Biochemist: The target is glutaredoxin from Pasteurellaceae.

Target sequence: MLVEIYGCLSCLYCVRAKQLAEKMAIELADFEFKFIDMIAEGISKQDLAVRVGKAVDTVPQIFLDDQAVGGCTEFQQLVKQKFDIEL

Starting antibody Fv: VH: QVQLVQSGAEVKKPGASVKVSCKASGYTFTDYGIHWVRQAPGQGLEWMGYIDPETSSTKYNEKFKGKATMTSDTSASTAYMELSSLRSDDTAVYYCARLRTPFNDDDEYWGQGTTVTVSS VL: DIVMTQSPSTLSASVGDRVTITCKASQSIYKYLAWYQQKPGKAPKLLISDADTLESGVPSRFSGSGSGTEFTLTISSLQPDDFATYFCQQDYQLPFTFGQGTKLEIK

A model of the two together, with the target as the first chain:
């Protein structure tokens, strides 16, 4: 299972999403995540909108096994519902 | 008309503590982090950390871990920073701010600053 | 931590002068640099974000440039209201860090 988090290192919600993924990596077997630094990679919100299939207004944007989850709030809800993990 | 209004100046003795308040208005308080920035007399600016008012999660600059404690009260739209075990080198102006970050389209706002003086 | 180094520390200039302040980062911060103006007894005021984006209400004589590790703030024709201290700040990653400041004084 792979989580991909697109965001920036100074964004409060991006740091939050990364912290949740770090906790998941401790608590789950066969789990990994990547934090994609959009600044370092030259990725815009418009680039992400192509992959998501709709406008992207916020960062982070999270994918679980290539499926768009949404932002930090949606990621937190999914992880709590599916794995009973929260920060 | 977003505003951040801070509590008034404080004079403290070494070993005491102080709690600075930052009351926000003109926006949804839980939508933005509140950052704290210190400026010692005649010196530059130092970022101290932030609080996420929605979750109460904090991030501290390592320099201020154990010195500063950041909290918030969402019902009062107010952030707080407590400084413990005050020393004379804690004498500074302390600002709260709603800072701008990359991919953020919103404006940046600062409180007026709170002067904390620590003297024997 | 990313160290921000400004030069000069103090700059003496006259009204009408073109002045340039430089800021160097200890690692690439790409374009994610802000410039602030601060007058005595006042909070810092954001002038420029993202290295070169002028904030609303800031006079057009202010401009910024640079990317990576080297950045400049330029005032094309210095006005009396511009005598202040200027700080650069990186907002690429936490902790945010500021340059030590450049005091711009009347000659």
């Amino acid at each position: 299972m792979l989580v991909e988090i697109y965001g920036c290192l100074s964004c409060l919600y991006c740091v939050r999403a990364k912290q949740l993924a770090e906790k998941m990596a401790i608590e789950l077997a066969d789990f990994e995540f990547k934090f994609i630094d959009m600044i370092a990679e030259g990725i815009s919100k418009q680039d992400l909108a192509v992959r998501v299939g709709k406008a992207v207004d916020t960062v982070p944007q999270i994918f679980l096994d290539d499926q768009a989850v949404g932002g930090c709030t949606e990621f937190q809800q999914l992880v709590k519902q599916k794995f009973d993990i929260e920060l | 008309q977003v505003q951040l209004v801070q509590s008034g100046a404080e004079v403290k003795k070494p070993g005491a503590s102080v709690k600075v308040s930052c009351k926000a208005s003109g926006y949804t308080f839980t939508d933005y982090g509140i950052h704290w920035v210190r400026q010692a007399p005649g010196q530059g600016l130092e970022w101290m950390g932030y609080i996420d008012p929605e979750t109460s999660s904090t991030k501290y600059n390592e320099k201020f871990k154990g010195k500063a404690t950041m909290t918030s009260d969402t019902s009062a739209s107010t952030a707080y920073m407590e400084l413990s075990s005050l020393r004379s080198d804690d004498t500074a102006v302390y600002y709260c701010a709603r800072l701008r970050t990359p991919f953020n389209d919103d404006d940046e706002y600062w409180g007026q600053g709170t002067t904390v003086t620590v003297s024997s | 931590d990313i160290v921000m180094t400004q030069s000069p520390s103090t700059l003496s200039a006259s009204v009408g002068d073109r002045v340039t302040i430089t800021c160097k980062a200890s690692q690439s911060i790409y374009k994610y640099l802000a410039w602030y103006q601060q007058k005595p007894g006042k909070a810092p005021k954001l002038l420029i974000s993202d290295a070169d984006t002028l904030e609303s209400g800031v006079p057009s004589r202010f401009s910024g440039s640079g990317s990576g590790t080297e950045f400049t703030l330029t005032i094309s024709s210095l006005q009396p209201d511009d005598f202040a201290t200027y700080f650069c700040q990186q907002d690429y990653q936490l902790p945010f860090t500021f340059g030590q400041g450049t005091k711009l004084e009347i000659k």

Structural biologist: All structures and binding effects here are computed estimates, untested by experiment.

Biochemist: Numbering sequentially along the heavy chain (HC) and light chain (LC), the first mutant combines HC Y32H and HC E54F. Neither original residue has a steady target contact. Does the pair enhance binding?

Structural biologist: Yes, it enhances predicted binding and becomes the parent sequence. HC H32 in CDR-H1 grazes target L12, while HC F54 in CDR-H2 lies against target R16 and L87. An aromatic ring can suit both arginine and leucine, but this mutant cannot tell us which substitution helps.

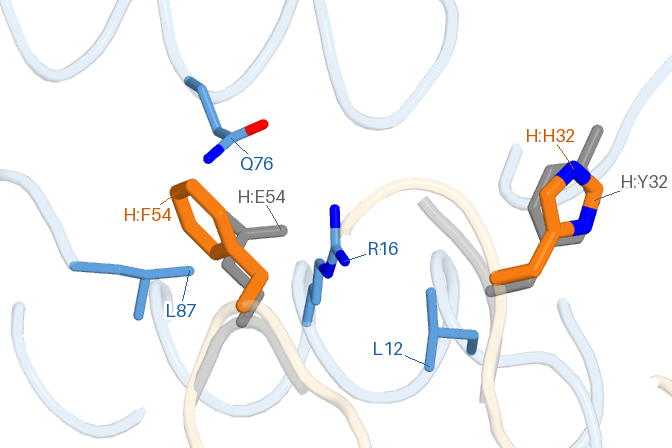
HC Y32H and HC E54F near target L12, R16, Q76 and L87, with the old binder overlaid on the new pose, old side chains gray, new ones orange and target residues blue. These views use one predicted model apiece and draw its polar contacts as dashes; only those that persist from model to model count as bonds in the text.

Biochemist: HC D31 in CDR-H1 makes a backbone hydrogen bond to target Y13. How would HC D31F change engagement?

Structural biologist: It greatly weakens predicted engagement, so the parent sequence stays. The backbone bond survives, leaving the loss unexplained by the contacts. A bulky hydrophobic ring may be poorly tolerated here.

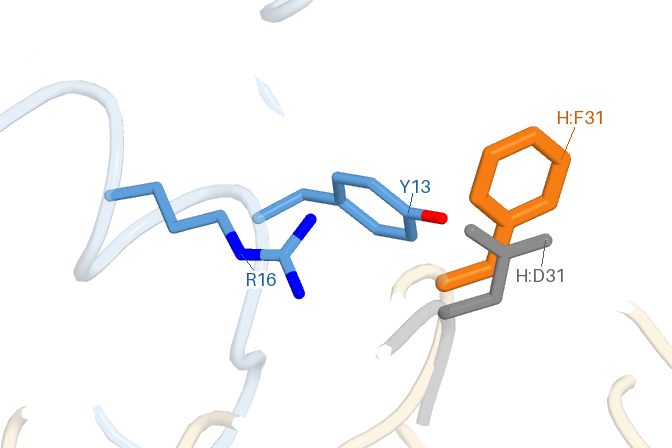
HC D31F with target Y13 and R16.

Biochemist: HC G33, in the same loop, only brushes target L12. Would HC G33A bind more weakly than the parent sequence, or more strongly?

Structural biologist: More strongly, by the prediction, and it is carried forward. Alanine rests against target L12, a helix residue. Its methyl group probably fills a small hydrophobic gap, and it may also steady the loop.

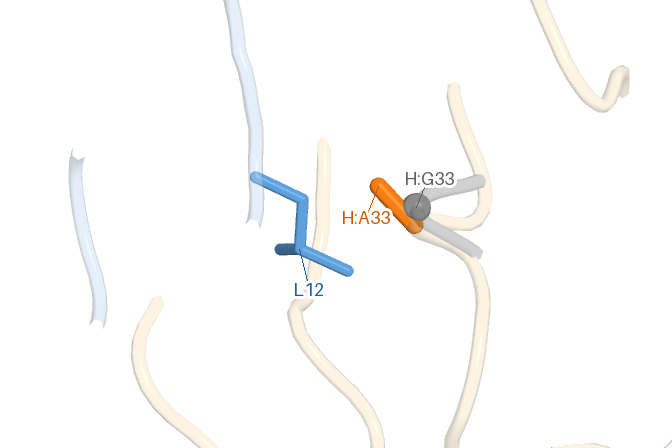
HC G33A beside target L12.

Biochemist: HC T55 in CDR-H2 sits against target L87. Could HC T55N weaken the interaction?

Structural biologist: Yes, it is predicted to, and it is not kept. Asparagine hydrogen-bonds to target Q19 but gives up target L87. The new bond, which must compete with water, may not repay the lost nonpolar contact.

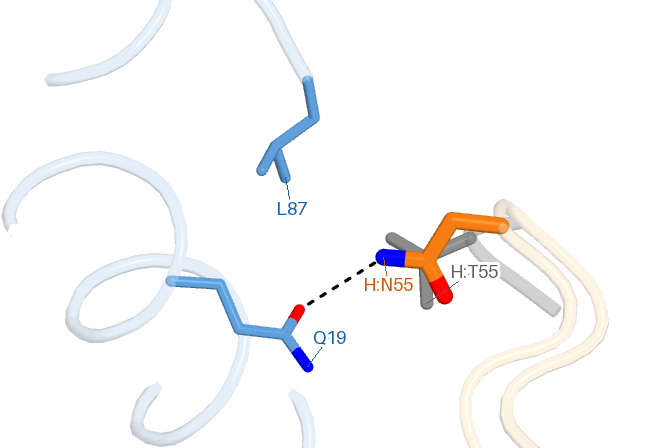
HC T55N with target Q19 and L87.

Biochemist: HC T101 in CDR-H3 contacts target S10. Is HC T101S predicted to improve on the parent sequence?

Structural biologist: No, it is a step backward. Serine meets target C11 instead, and although HC P102 gains target C8, LC L94 loses target S10. Threonine's methyl group may help seat the antibody against this target loop.

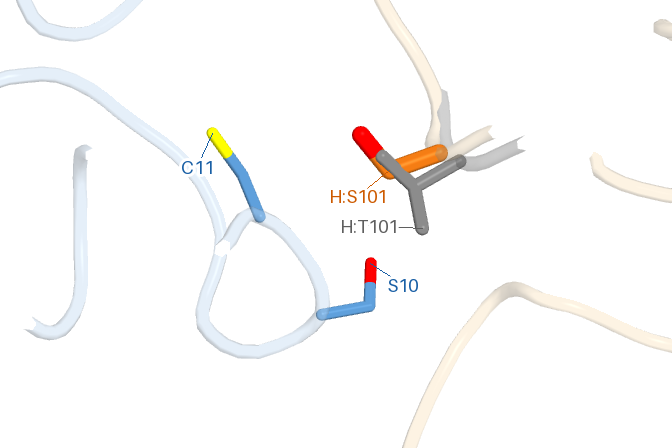
HC T101S with target S10 and C11.

Biochemist: HC P102 rests on target I39, and HC N104 skims target C11, T58 and V59. Does combining HC P102V with HC N104A enhance binding?

Structural biologist: No, predicted binding falls sharply, and neither is kept. Valine still reaches target I39, alanine has no stable contact, and both HC T101 and LC L94 lose target S10. Removing proline's constraint could disturb CDR-H3, though the two effects cannot be separated.

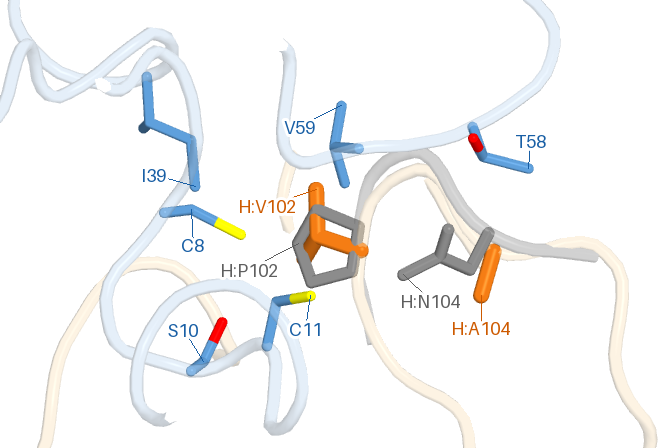
HC P102V and HC N104A with target C8, S10, C11, I39, T58 and V59.

Biochemist: HC A33 touches target L12. HC F103 nestles among target C8, M38, I39, K45 and V59, with a backbone hydrogen bond to that lysine. How would HC A33S plus HC F103H change engagement?

Structural biologist: Predicted engagement is far weaker, so the parent sequence stands. The modeled placement is too uncertain to assign new contacts. Both substitutions add polarity against largely hydrophobic surfaces, a plausible cost that cannot be pinned on either alone.

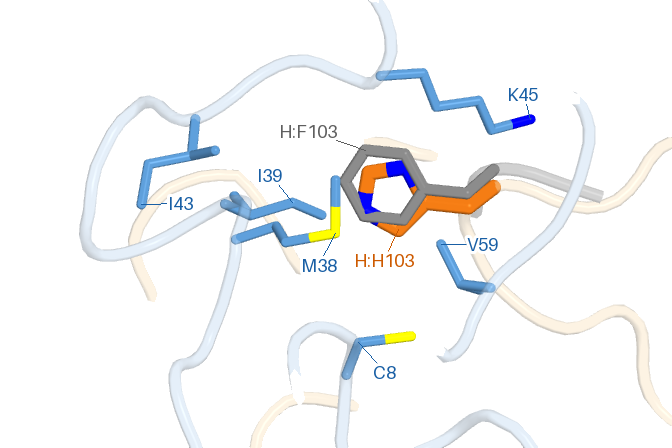
HC F103H with target C8, M38, I39, I43, K45 and V59.

Biochemist: HC P102R replaces the proline lying against target I39. Would that mutant bind more weakly or more strongly?

Structural biologist: Much more weakly, the prediction suggests, so proline stays. Arginine only grazes target C8, S10 and V59. HC N104 gains target T58 and LC Y30 gains target I39, but HC T101 and LC L94 again lose target S10. Both mutants lacking this proline share that loss, suggesting it shapes the loop.

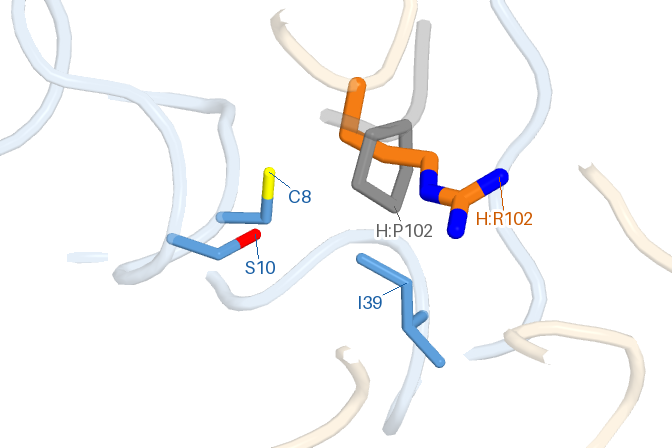
HC P102R with target C8, S10 and I39.

Biochemist: HC A33Y puts a large ring where alanine meets target L12. Could it weaken the interaction?

Structural biologist: Yes, the modeled interaction weakens, and alanine is retained. Tyrosine reaches target C11 and L12, but HC F54 loses target L87 and LC L94 loses target S10. HC D31 also trades its backbone bond to target Y13 for another hydrogen bond to that residue. The space seems to fit a methyl group, while a ring displaces its neighbors.

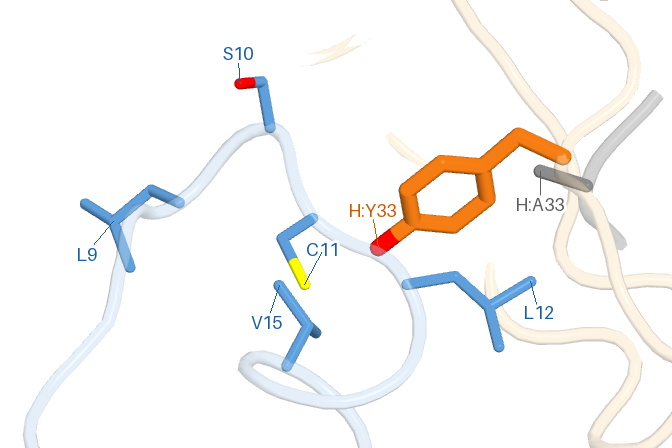
HC A33Y with target L9, S10, C11, L12 and V15.

Biochemist: HC S57 in CDR-H2 hydrogen-bonds to target Q19. Is HC S57L a predicted improvement?

Structural biologist: No, it is a setback, and serine stays. Leucine lies against target Q19, but its side chain cannot hydrogen-bond. The glutamine amide probably favors a small polar partner at this position.

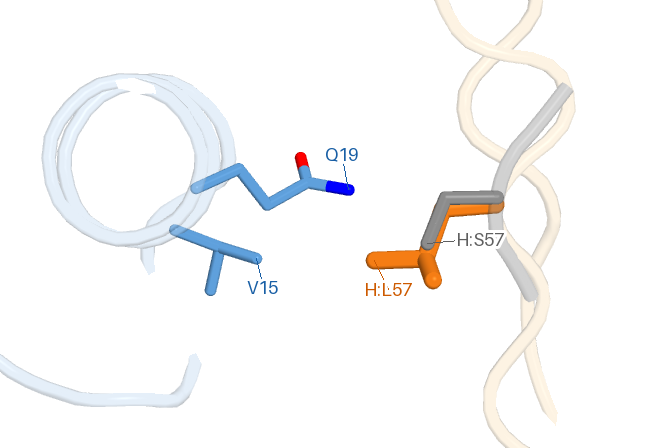
HC S57L with target V15 and Q19.

Biochemist: Returning to HC T55 and its contact with target L87, does HC T55L enhance binding?

Structural biologist: No, predicted binding is about the same, so the parent sequence stays. Leucine keeps the contact, while HC F54 loses target L87 and HC S57 loses its bond to target Q19. Alongside the asparagine mutant, this suggests that nonpolar contact is useful here, with no net benefit from extra bulk.

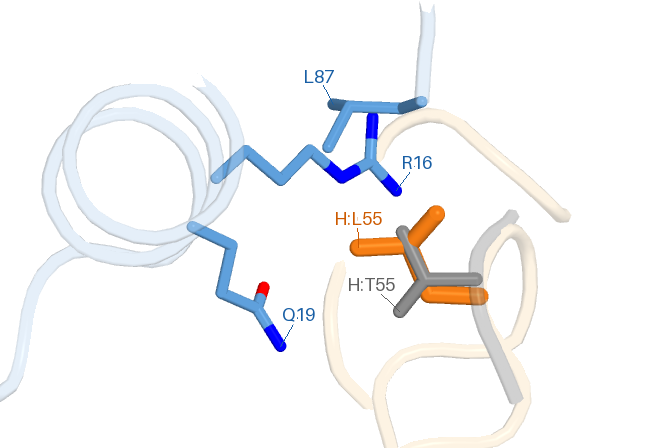
HC T55L with target R16, Q19 and L87.

Biochemist: HC F54 lies against target R16 and L87, and HC T101 against target S10. How would HC F54E with HC T101H change engagement?

Structural biologist: The pair weakens modeled engagement severely and is dropped. Glutamate retains only target R16, while histidine touches target S10 and C11. HC D31 gains a hydrogen bond to target Y13, but LC L94 loses target S10. Histidine may crowd that loop, although this mutant alone cannot assign blame.

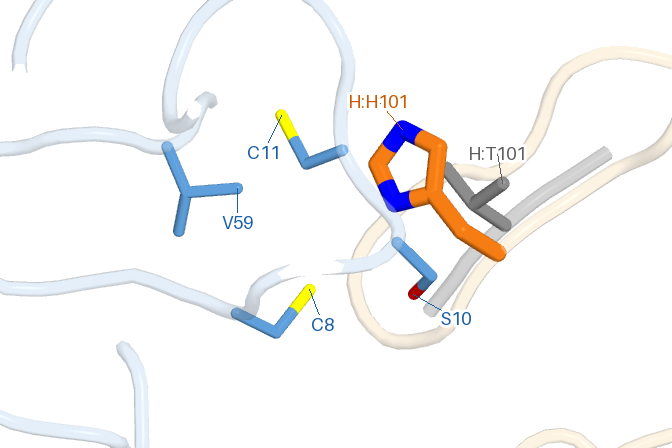
HC T101H with target C8, S10, C11 and V59.

Biochemist: LC Y30 in CDR-L1 has no consistent target contact in the parent sequence. Would LC Y30R bind more weakly or more strongly?

Structural biologist: Stronger binding is expected, and this becomes the parent sequence. Arginine hydrogen-bonds to the backbone of target I39 and A40 and leans on target G42. Exposed carbonyls near a helix end suit a positively charged donor, though removing tyrosine could itself be the benefit.

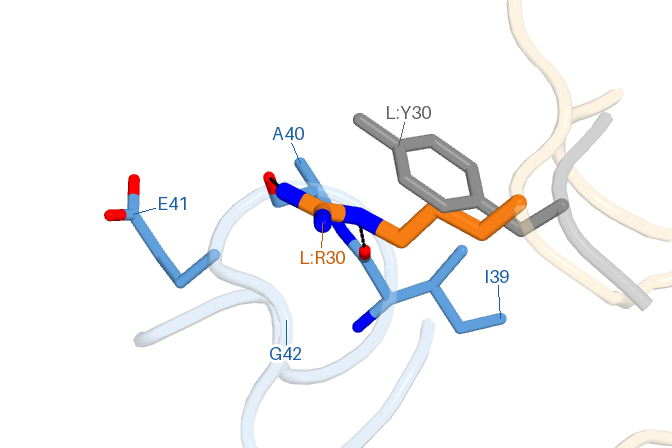
LC Y30R with target I39, A40, E41 and G42.

Biochemist: HC A33 contacts target L12, and LC Y32 contacts target I39. Could HC A33G together with LC Y32A weaken the interaction?

Structural biologist: Yes, the predicted loss is large, and neither is kept. Both smaller residues scarcely reach their partners. HC T101 shifts from target S10 to C11, HC D52 adds contact with target R16, and HC P102 gains target C8. Lost hydrophobic packing is the likely cost. Glycine already compares poorly with alanine at HC position 33, but the tyrosine's share is unknown.

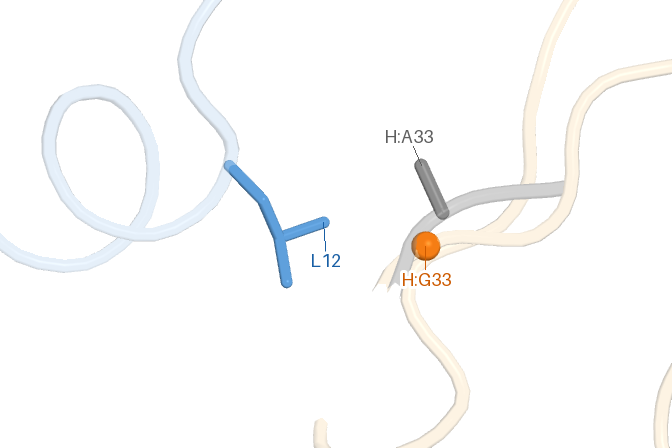
HC A33G beside target L12.

Biochemist: HC F54E alone removes the ring touching target R16 and L87. Does it enhance binding?

Structural biologist: No, predicted binding is essentially unaltered, and phenylalanine stays. Glutamate contacts target R16 but not L87, and HC A33 loses its packing against target L12. Attraction to the arginine might compensate. The ring therefore looks dispensable, which points toward HC Y32H in the earlier paired gain and HC T101H in the paired loss, although the backgrounds differ.

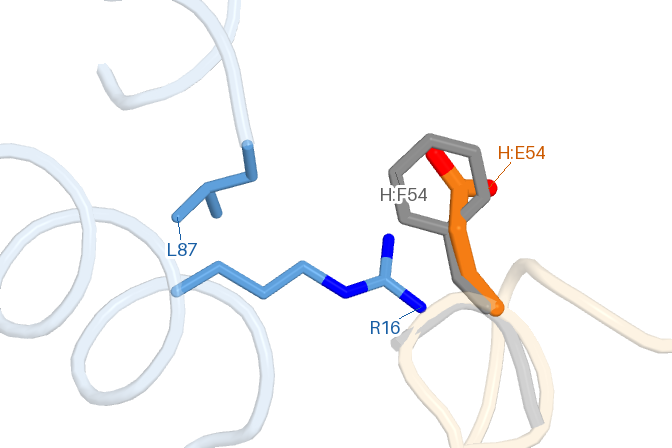
HC F54E with target R16 and L87.

Biochemist: HC D31 has that backbone hydrogen bond to target Y13. How would HC D31S change engagement?

Structural biologist: It leaves predicted engagement roughly unchanged, so aspartate remains. Serine preserves the backbone bond. Since serine is tolerated and phenylalanine is not, small size or polarity probably matters more than charge.

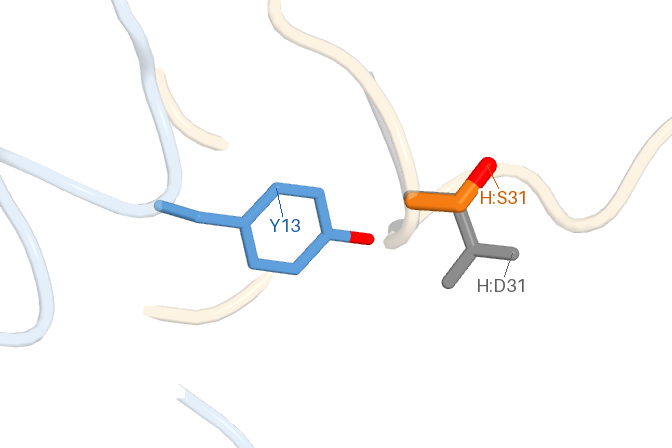
HC D31S beside target Y13.

Biochemist: In CDR-L3, LC D91 lightly brushes target I39 and LC F96 rests on target S10. Would LC D91W plus LC F96G bind more weakly or more strongly?

Structural biologist: Probably neither; the predictions are roughly equal, and the parent sequence stays. Glycine makes no lasting contact, but tryptophan takes over at target S10. HC T101 gains a hydrogen bond to that serine's backbone, and LC L94 reaches target L9. One ring may be standing in for the other.

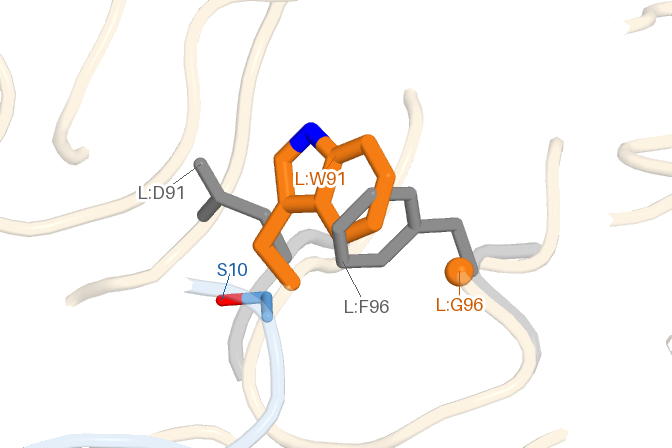
LC D91W and LC F96G with target S10.

Biochemist: LC R30 bonds to the backbone of target I39 and A40 and touches target G42. Could LC R30N weaken the interaction?

Structural biologist: Unlikely; it is predicted to stay similar, and arginine is retained. Asparagine has no steady target contact, so arginine's bonds do not explain its advantage over tyrosine. Replacing the aromatic ring with a polar side chain may be what counts.

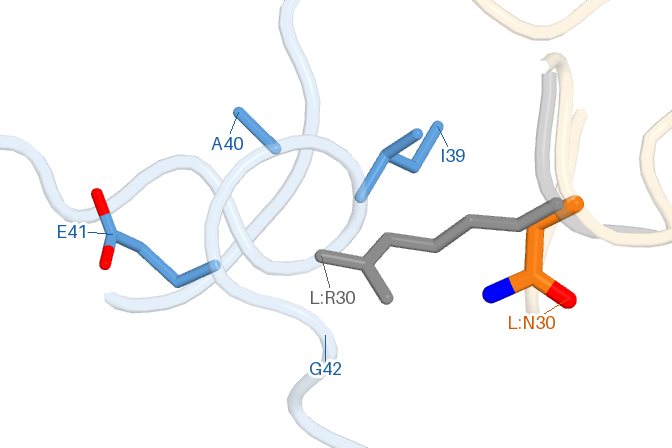
LC R30N with target I39, A40, E41 and G42.

Biochemist: Which sequence comes out best overall?

Structural biologist: The one carrying HC Y32H, HC G33A, HC E54F and LC Y30R. It is predicted to bind far better than the start, and its interface is modeled with confidence.

Final Fv: VH: QVQLVQSGAEVKKPGASVKVSCKASGYTFTDHAIHWVRQAPGQGLEWMGYIDPFTSSTKYNEKFKGKATMTSDTSASTAYMELSSLRSDDTAVYYCARLRTPFNDDDEYWGQGTTVTVSS VL: DIVMTQSPSTLSASVGDRVTITCKASQSIRKYLAWYQQKPGKAPKLLISDADTLESGVPSRFSGSGSGTEFTLTISSLQPDDFATYFCQQDYQLPFTFGQGTKLEIK

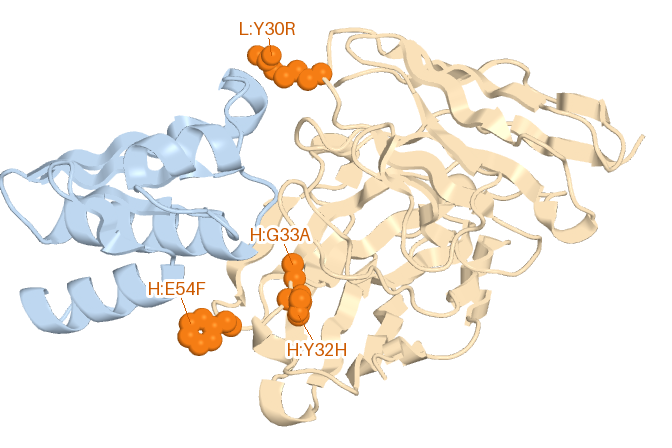
The whole final complex, with the target pale blue, the binder pale orange and side chains that differ from the start as orange spheres.

Biochemist: What does this target want from a binder?

Structural biologist: The predictions favor hydrophobic cover around target I39, supplied by HC P102, HC F103, LC Y32 and LC Y92, with HC F103 also reaching target C8, M38, K45 and V59. At target S10, they favor threonine at HC position 101, supported by LC L94 and an aromatic residue in CDR-L3.

Along the helix bearing target L12, they favor alanine at HC position 33, a small polar residue at HC 31 and a hydrogen-bonding serine at HC 57 for target Q19. HC D52 forms a salt bridge with target R16, though no mutant probes it. HC 55 appears to need some nonpolar surface for target L87. There is more latitude at HC 54, which accepts phenylalanine or glutamate, and LC 30, which accepts arginine or asparagine.

The predictions disfavor large rings at HC 31 or 33 and replacement of HC T101 or HC P102. On the weaker evidence of paired substitutions, they also disfavor making HC F103 polar or trimming LC Y32.